Client: The target is a DUF1465 domain-containing protein from Alphaproteobacteria: MITNRFSSILYDNTYSETLTLLTKAEKFLKSYSLQRAQEPNEVRDMRINCEMTRVTARLTQIMAWLLAQKAFLAGEIALEEASSEKYMIKSDPFCLANSINGQEEHYPLPMRELLVDSLGLYKRIQALSQRMNQTATFSNQSSKTLN

The starting minibinder is: MSFYFYAKLYLFLIEEAEDLTKDFNSKERKEFKKVLDKWKELAKEAKKEYEKEQKKKKKDKDEEE

A model of the two together, with the target as the first chain:
Amino acid sequence: MITNRFSSILYDNTYSETLTLLTKAEKFLKSYSLQRAQEPNEVRDMRINCEMTRVTARLTQIMAWLLAQKAFLAGEIALEEASSEKYMIKSDPFCLANSINGQEEHYPLPMRELLVDSLGLYKRIQALSQRMNQTATFSNQSSKTLN
Amino acid sequence: MSFYFYAKLYLFLIEEAEDLTKDFNSKERKEFKKVLDKWKELAKEAKKEYEKEQKKKKKDKDEEE
Repeated sequence: MITNRFSSILYDNTYSETLTLLTKAEKFLKSYSLQRAQEPNEVRDMRINCEMTRVTARLTQIMAWLLAQKAFLAGEIALEEASSEKYMIKSDPFCLANSINGQEEHYPLPMRELLVDSLGLYKRIQALSQRMNQTATFSNQSSKTLN
Repeated sequence: MSFYFYAKLYLFLIEEAEDLTKDFNSKERKEFKKVLDKWKELAKEAKKEYEKEQKKKKKDKDEEE
């Protein structure tokens, strides 16, 4: 009871943060696409879109994981599925990269905030996802050995 | 590289997350879907711009011939 209640609060707060970041990222890209059409710069565009792909990859993985955990708490799926590799956030070097370090002048302020916030969130949720996968694996092994 | 090629990467990521979550019944899944639809509109607009540019290039080439 208490563990599920604290987990639900954590998932609700993290969901809200992730949804806000996804919304901000879409608004940035929409505004940016209008701006780039007027002042094209191929190197700048490549740099910005590479980083925004990183932001998007982080946030979409986090959202899929969060919704799976909430579905487990609601009884829609089993713990094994919610903790499975299907939803697991792995140690992806592309998503874990801290590319803004020492290069802040290359990125507009809204984009810098997205990069910092999505990285921090990704690291926290990736660690939690892996711990939950380890816990589910241990529970399955214990069940098998009881037989 | 045109913005459309980047928009395809964004769309791929968005659609993968949608596929993983489409059968969940939460209010949060529905809110997420609304945000995904805005991302899909961004990609759709980028595709239209790319197709317009390709038609212009083809027309210009035909006129030179």

Where do they meet?

Consultant: The binder's two helices lie along a mostly helical site. Binder F3, Y10 and W39 gather around target L29, F32 covers target L22, M63 and L67, and the loop residue F24 nestles among target L67, A68, A71, I77 and Y87. Every structure and binding effect here is a computed estimate, not a measurement.

Client: Is binding lost with I14->P + E28->K?

Consultant: Yes, predicted binding declines sharply, and the design has no reliable placement. I14 only grazes target T56 and T60, but proline may disrupt the first helix. Lysine also replaces E28's salt bridge to target K70 with possible repulsion.

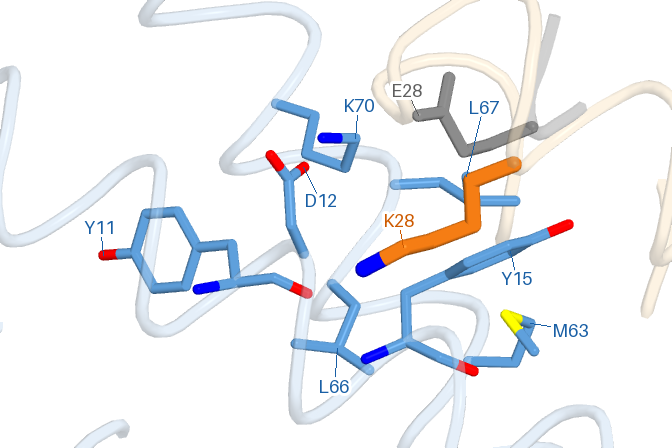
E28->K overlaid on the earlier pose near target D12, Y15 and K70, with the old side chain gray, the new one orange and target residues blue. Here and below, any dashes link polar atoms that lie close in one sampled model; the description keeps to bonds found in a majority of the models.

Client: If F3->V + A17->I were made, would you call the result a stronger or weaker binder?

Consultant: Much weaker, by prediction. V3 keeps target R36 but gives up L29, S33 and N49. I17 reaches target A64 as well as T60, while binder L20 loses A64. Crowding is possible, but the substitutions' effects cannot be separated.

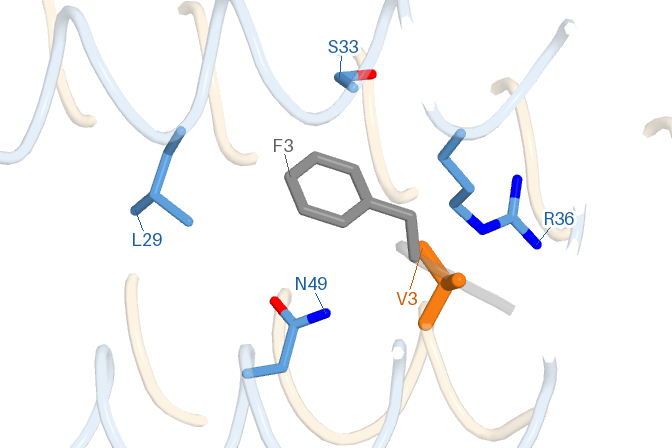
F3->V beside target L29, S33, R36 and N49.

Client: Does E31->V + W39->K weaken binding?

Consultant: Yes, the predicted loss is large, leaving the pose uncertain. W39 covers target L22, A25, E26, L29 and T56 and hydrogen-bonds to L22's backbone; a slender, charged lysine probably cannot fill that space. Valine also lacks E31's hydrogen bond to target Y15.

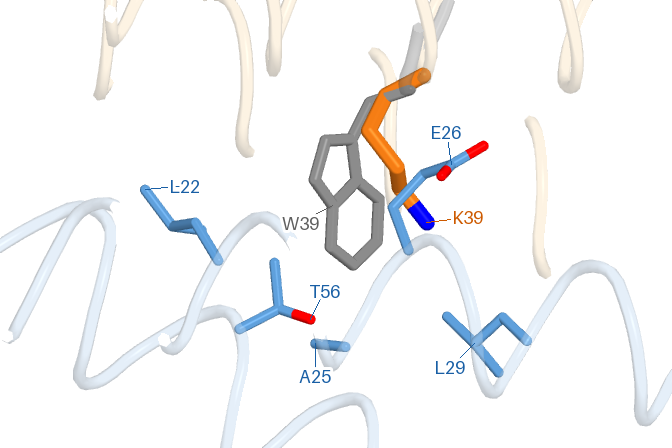
W39->K overlaid on the earlier pose near target L22, E26 and L29.

Client: Would D23->Y + E31->Q be a step backward for this binder?

Consultant: Yes, modelled binding worsens greatly, with no dependable pose. D23 only brushes target E76, and glutamine could in principle keep E31's bond to target Y15, so the contacts do not explain it.

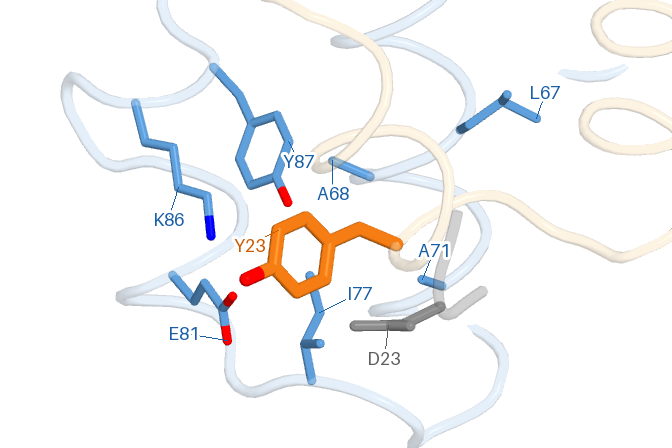
D23->Y overlaid on the earlier pose near target I77, K86 and Y87.

Client: Would you expect R29->A + A46->F to loosen this binder's hold on the target?

Consultant: No, the predicted hold tightens, and this becomes the running best. A29 retains arginine's contact with target L67. Where A46 makes no lasting contact, F46 rests on target L29 and S33, plausibly burying more nonpolar surface, though either substitution could contribute. Binder E53 gains a salt bridge to target R36, while F3 leaves target S33 and N49.

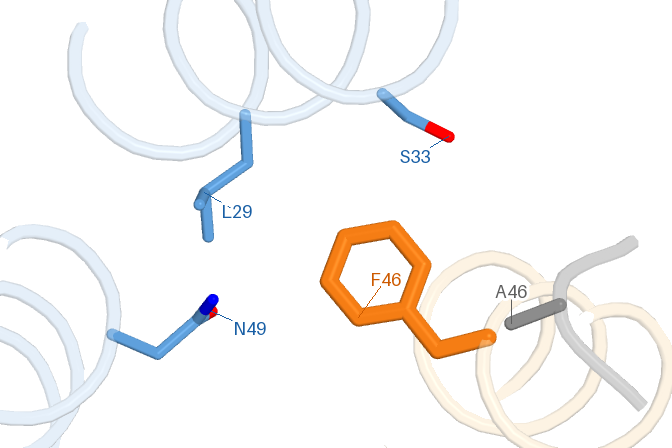
A46->F beside target L29, S33 and N49.

Client: Building on that, is the L13->F + F32->Y variant expected to keep, gain or lose binding?

Consultant: Likely to keep it, so the running best stands. F13 trades target T56 for F94 while holding A57. Y32 covers target L22, M63 and L67 as phenylalanine does, suggesting room for a hydroxyl.

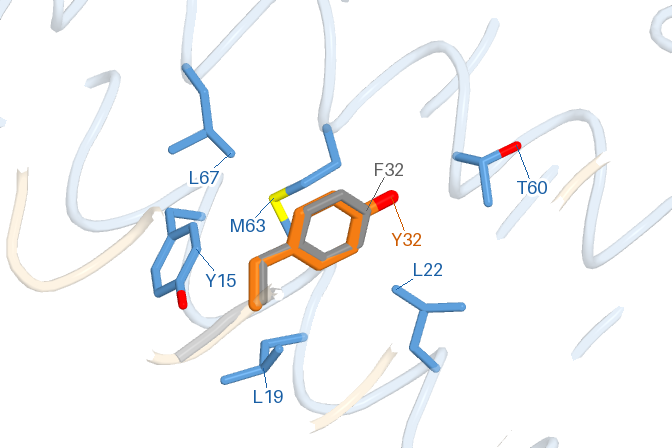
F32->Y beside target L22, M63 and L67.

Client: Is binding lost with M1->Q + E31->L?

Consultant: No, it is predicted to be preserved. M1's faint contact with target M46 disappears. L31 keeps target L19 but loses the hydrogen bond to Y15, which therefore seems dispensable.

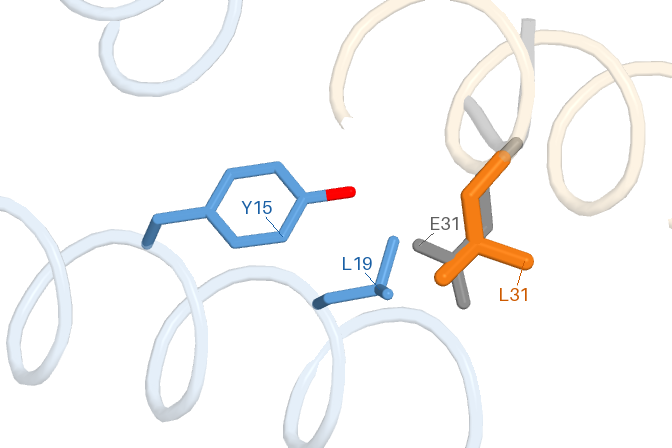
E31->L beside target Y15 and L19.

Client: With F3->P + V35->M, is the binder stronger or weaker?

Consultant: Neither; the prediction is comparable to the running best. P3 touches target D45 instead of R36, and M35 adds target T23 to L19. The ring at position 3 appears unnecessary in this design.

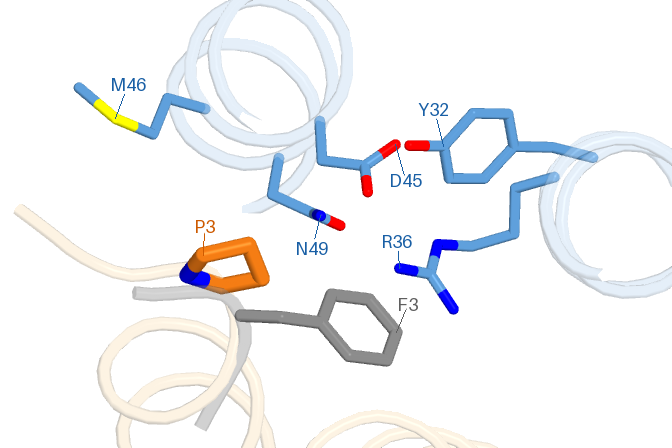
F3->P beside target R36, D45 and N49.

Client: Does F24->S + L42->N weaken binding?

Consultant: Yes, severely, in the prediction. Serine vacates F24's largely nonpolar pocket and merely skims target E76. N42 hydrogen-bonds to target E26 and keeps K30, but loses leucine's contact with L29. Both substitutions remove hydrophobic packing, the likely cause.

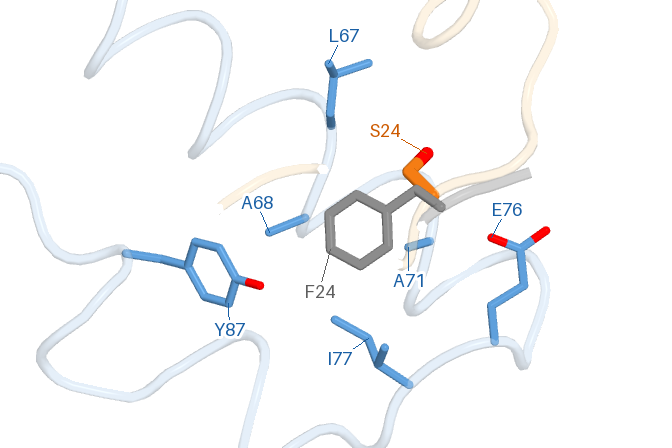
F24->S beside target L67, A71, I77 and Y87.

Client: Would Y6->F + E28->F be a step backward?

Consultant: No, predicted binding more or less stands still. F6 keeps target N49 and C50 and adds M46. F28 retains the backbone bond to target Y15 and lies against Y15 and K70. Losing the K70 salt bridge may be offset by removing a negative charge near target D12.

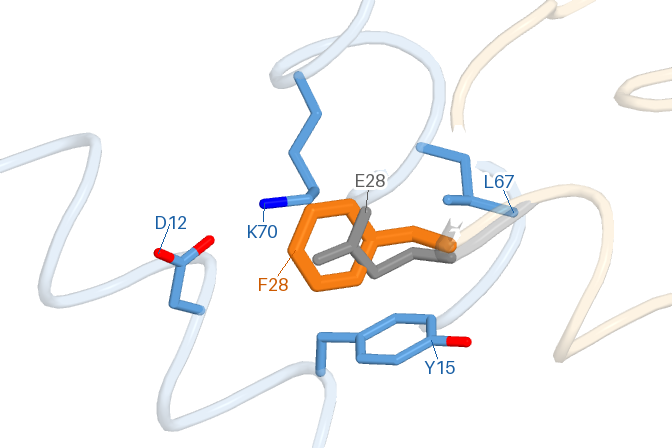
E28->F beside target D12, Y15 and K70.

Client: Would you expect L20->M + E31->S to loosen the hold?

Consultant: No, the modelled hold is unchanged. Methionine, another nonpolar side chain, keeps leucine's contacts with target A64, K86 and Y87. S31 loses target L19 and hardly reaches Y15, apparently at little cost.

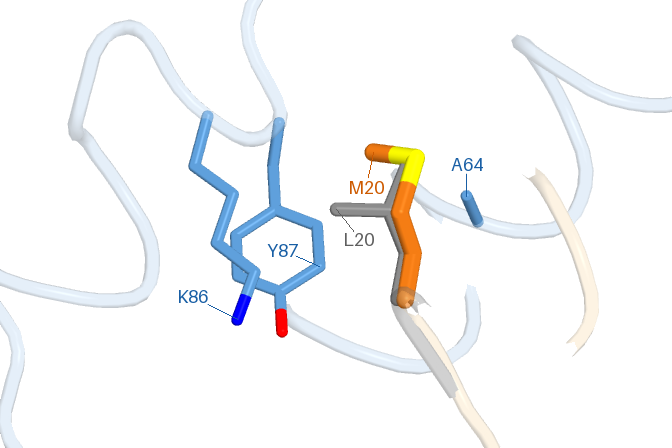
L20->M beside target A64, K86 and Y87.

Client: Should the L20->D + E31->W variant keep, gain or lose binding?

Consultant: It is likely to lose binding. D20 keeps the backbone bond to target Y87 but none of leucine's packing, and W31 scarcely meets target Y15. Since position 31 accepts leucine and serine, I suspect the aspartate, though tryptophan may contribute.

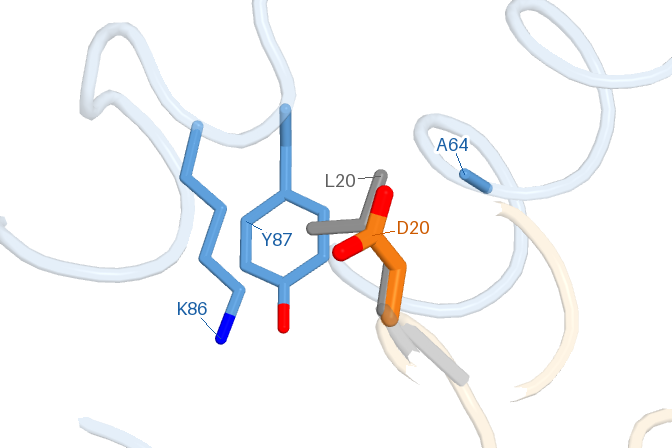
L20->D beside target A64, K86 and Y87.

Client: Is binding lost with L9->N + N25->P?

Consultant: Yes, computed binding declines. N9 largely loses leucine's contact with target T53. P25 touches target E76, but the backbone hydrogen bond to it is gone, plausibly because proline has no amide hydrogen. Either loss could matter.

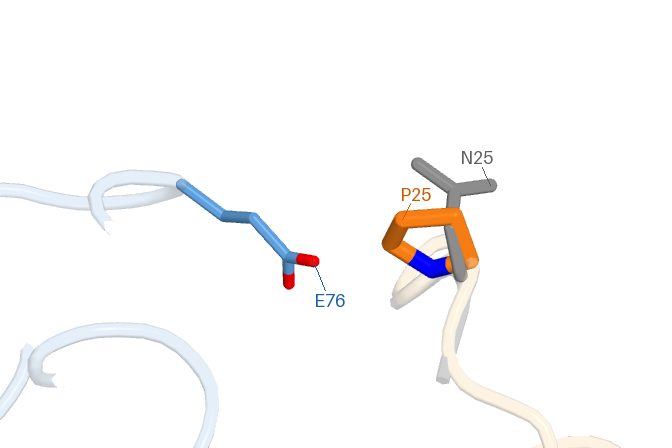
N25->P beside target E76.

Client: Would Y6->W + E31->L give a stronger or weaker binder?

Consultant: Neither; it is predicted to be much the same. W6 adds target M46 to N49 and C50, and L31 again keeps target L19 without the Y15 bond. Position 6 seems to accommodate any of these aromatic rings.

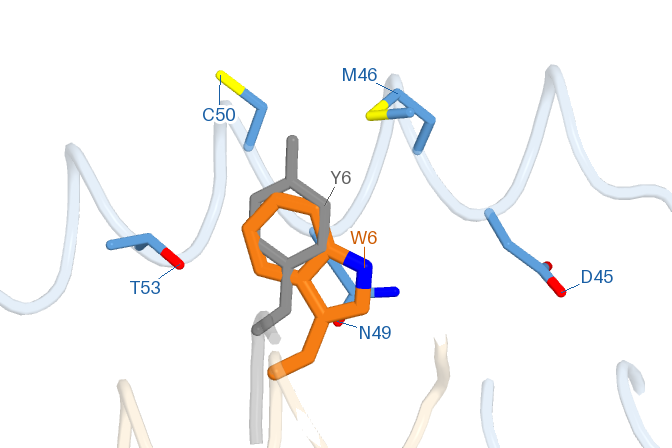
Y6->W beside target M46, N49 and C50.

Client: Does Y10->N + F46->W weaken binding?

Consultant: Yes, it is predicted to. N10 hydrogen-bonds to target T53 and T56 but gives up tyrosine's packing on L29 and M52 and its bond to N49. W46 adds target Y32, N49 and a hydrogen bond to S33, yet these gains apparently fail to compensate.

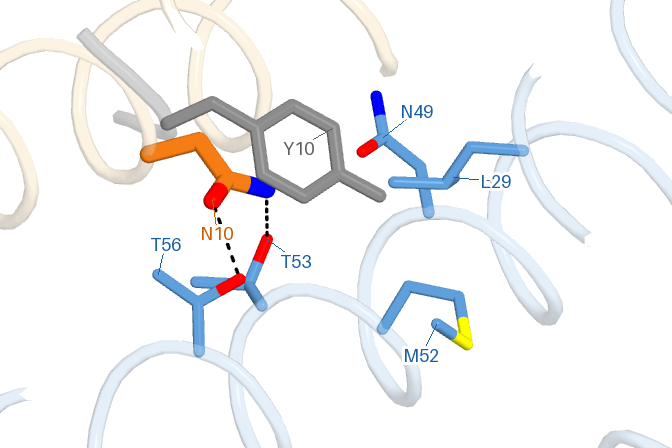
Y10->N beside target L29, N49, M52 and T53.

Client: Would L20->M + F46->D be a step backward?

Consultant: Yes, predicted binding worsens. M20 again keeps its contacts, which points toward D46. It forms a salt bridge with target R36 but abandons L29 and S33, while binder Y10 loses target M52 and its bond to N49. Nonpolar cover seems worth more here than a charge pair.

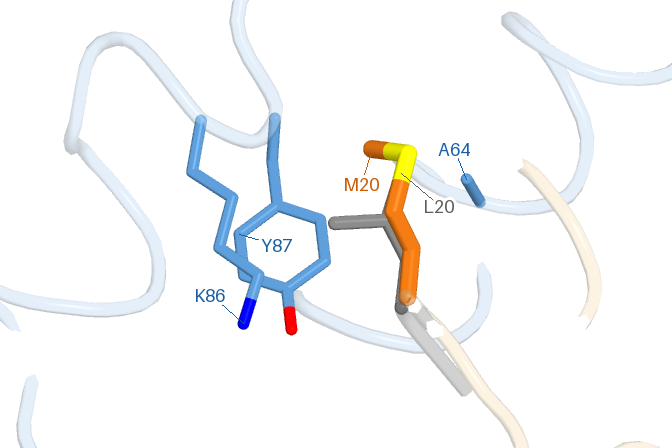
L20->M beside target A64, K86 and Y87.

Client: Would you expect Y10->Q + E31->S to loosen the hold?

Consultant: Yes, it loosens in the prediction. Q10 hydrogen-bonds to target T56 but leaves L29, N49, M52 and T53, and binder F46 also loses target L29. S31, only grazing target Y15, is tolerated alongside M20, so the missing tyrosine is the likelier cause.

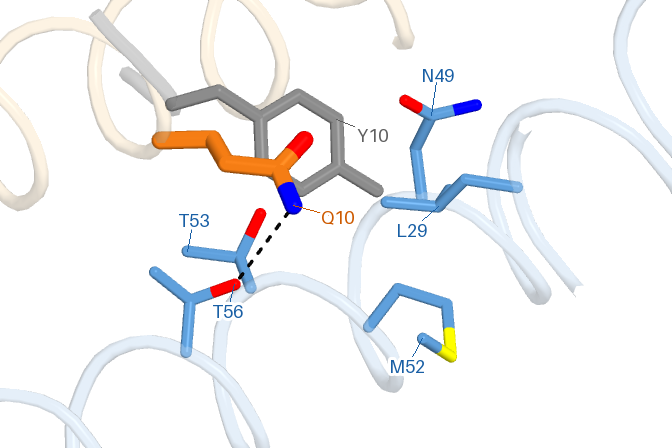
Y10->Q beside target L29, M52, T53 and T56.

Client: Is the M1->L + L9->F variant expected to keep, gain or lose binding?

Consultant: Likely to keep it. L1 makes no lasting contact, and F9 holds target T53 while reaching F94. As with F13, touching that target ring brings no evident benefit.

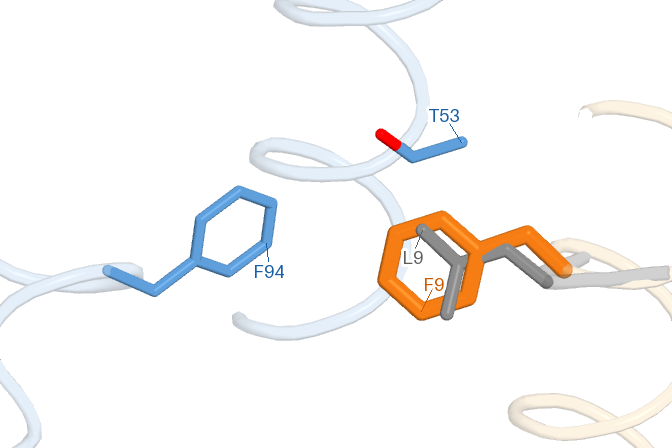
L9->F beside target T53 and F94.

Client: Is binding lost with F3->N + I14->V?

Consultant: No, a gain is predicted, making this the running best. Where F3 leans on target R36, N3 hydrogen-bonds to target N49 and the backbone of E42 and M46. Binder Y50 also gains hydrogen bonds to target R36 and D45. V14 only grazes target T56, so this polar network is the likelier explanation, although neither substitution appears alone.

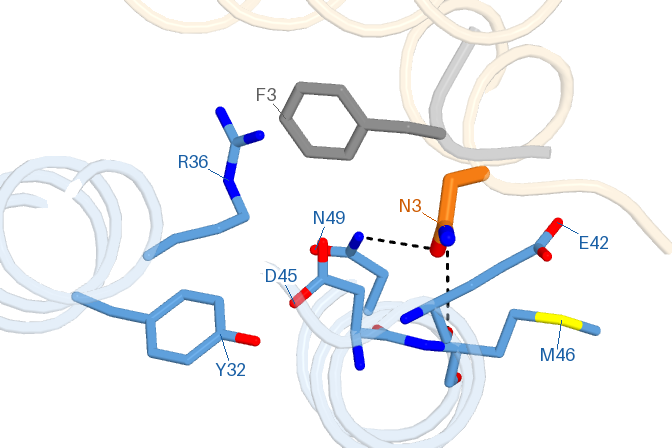
F3->N beside target E42, D45, M46 and N49.

Client: Which design is best overall, and what does this target want?

Consultant: The best predicted binder carries F3->N + I14->V + R29->A + A46->F, and its interface is modelled with confidence: MSNYFYAKLYLFLVEEAEDLTKDFNSKEAKEFKKVLDKWKELAKEFKKEYEKEQKKKKKDKDEEE

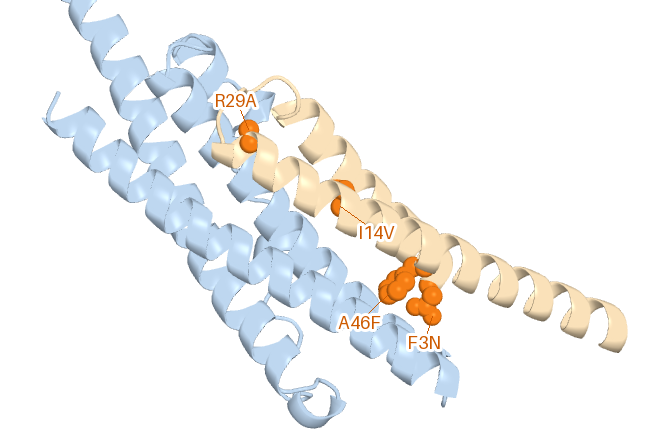
The final complex, with the target pale blue, the binder pale orange and side chains differing from the start as orange spheres.

Consultant: The predictions favor large aromatic or nonpolar binder residues along the core: Y10, W39, L42 and F46 around target L29, phenylalanine or tyrosine at 32, F24 in the pocket by target L67 and Y87, and leucine or methionine at 20. At the polar end, around target R36 to N49, they favor hydrogen bonding from binder N3 and Y50.

Binder positions 1, 6, 9, 13 and 35 accept some variation, as does 31, although several weaker designs alter it too. The predictions disfavor trading core packing for polar or charged groups, even when new hydrogen bonds or salt bridges form. Proline at 14 or 25, isoleucine at 17, tyrosine at 23 and lysine at 28 are also suspect, though each is seen only alongside another substitution.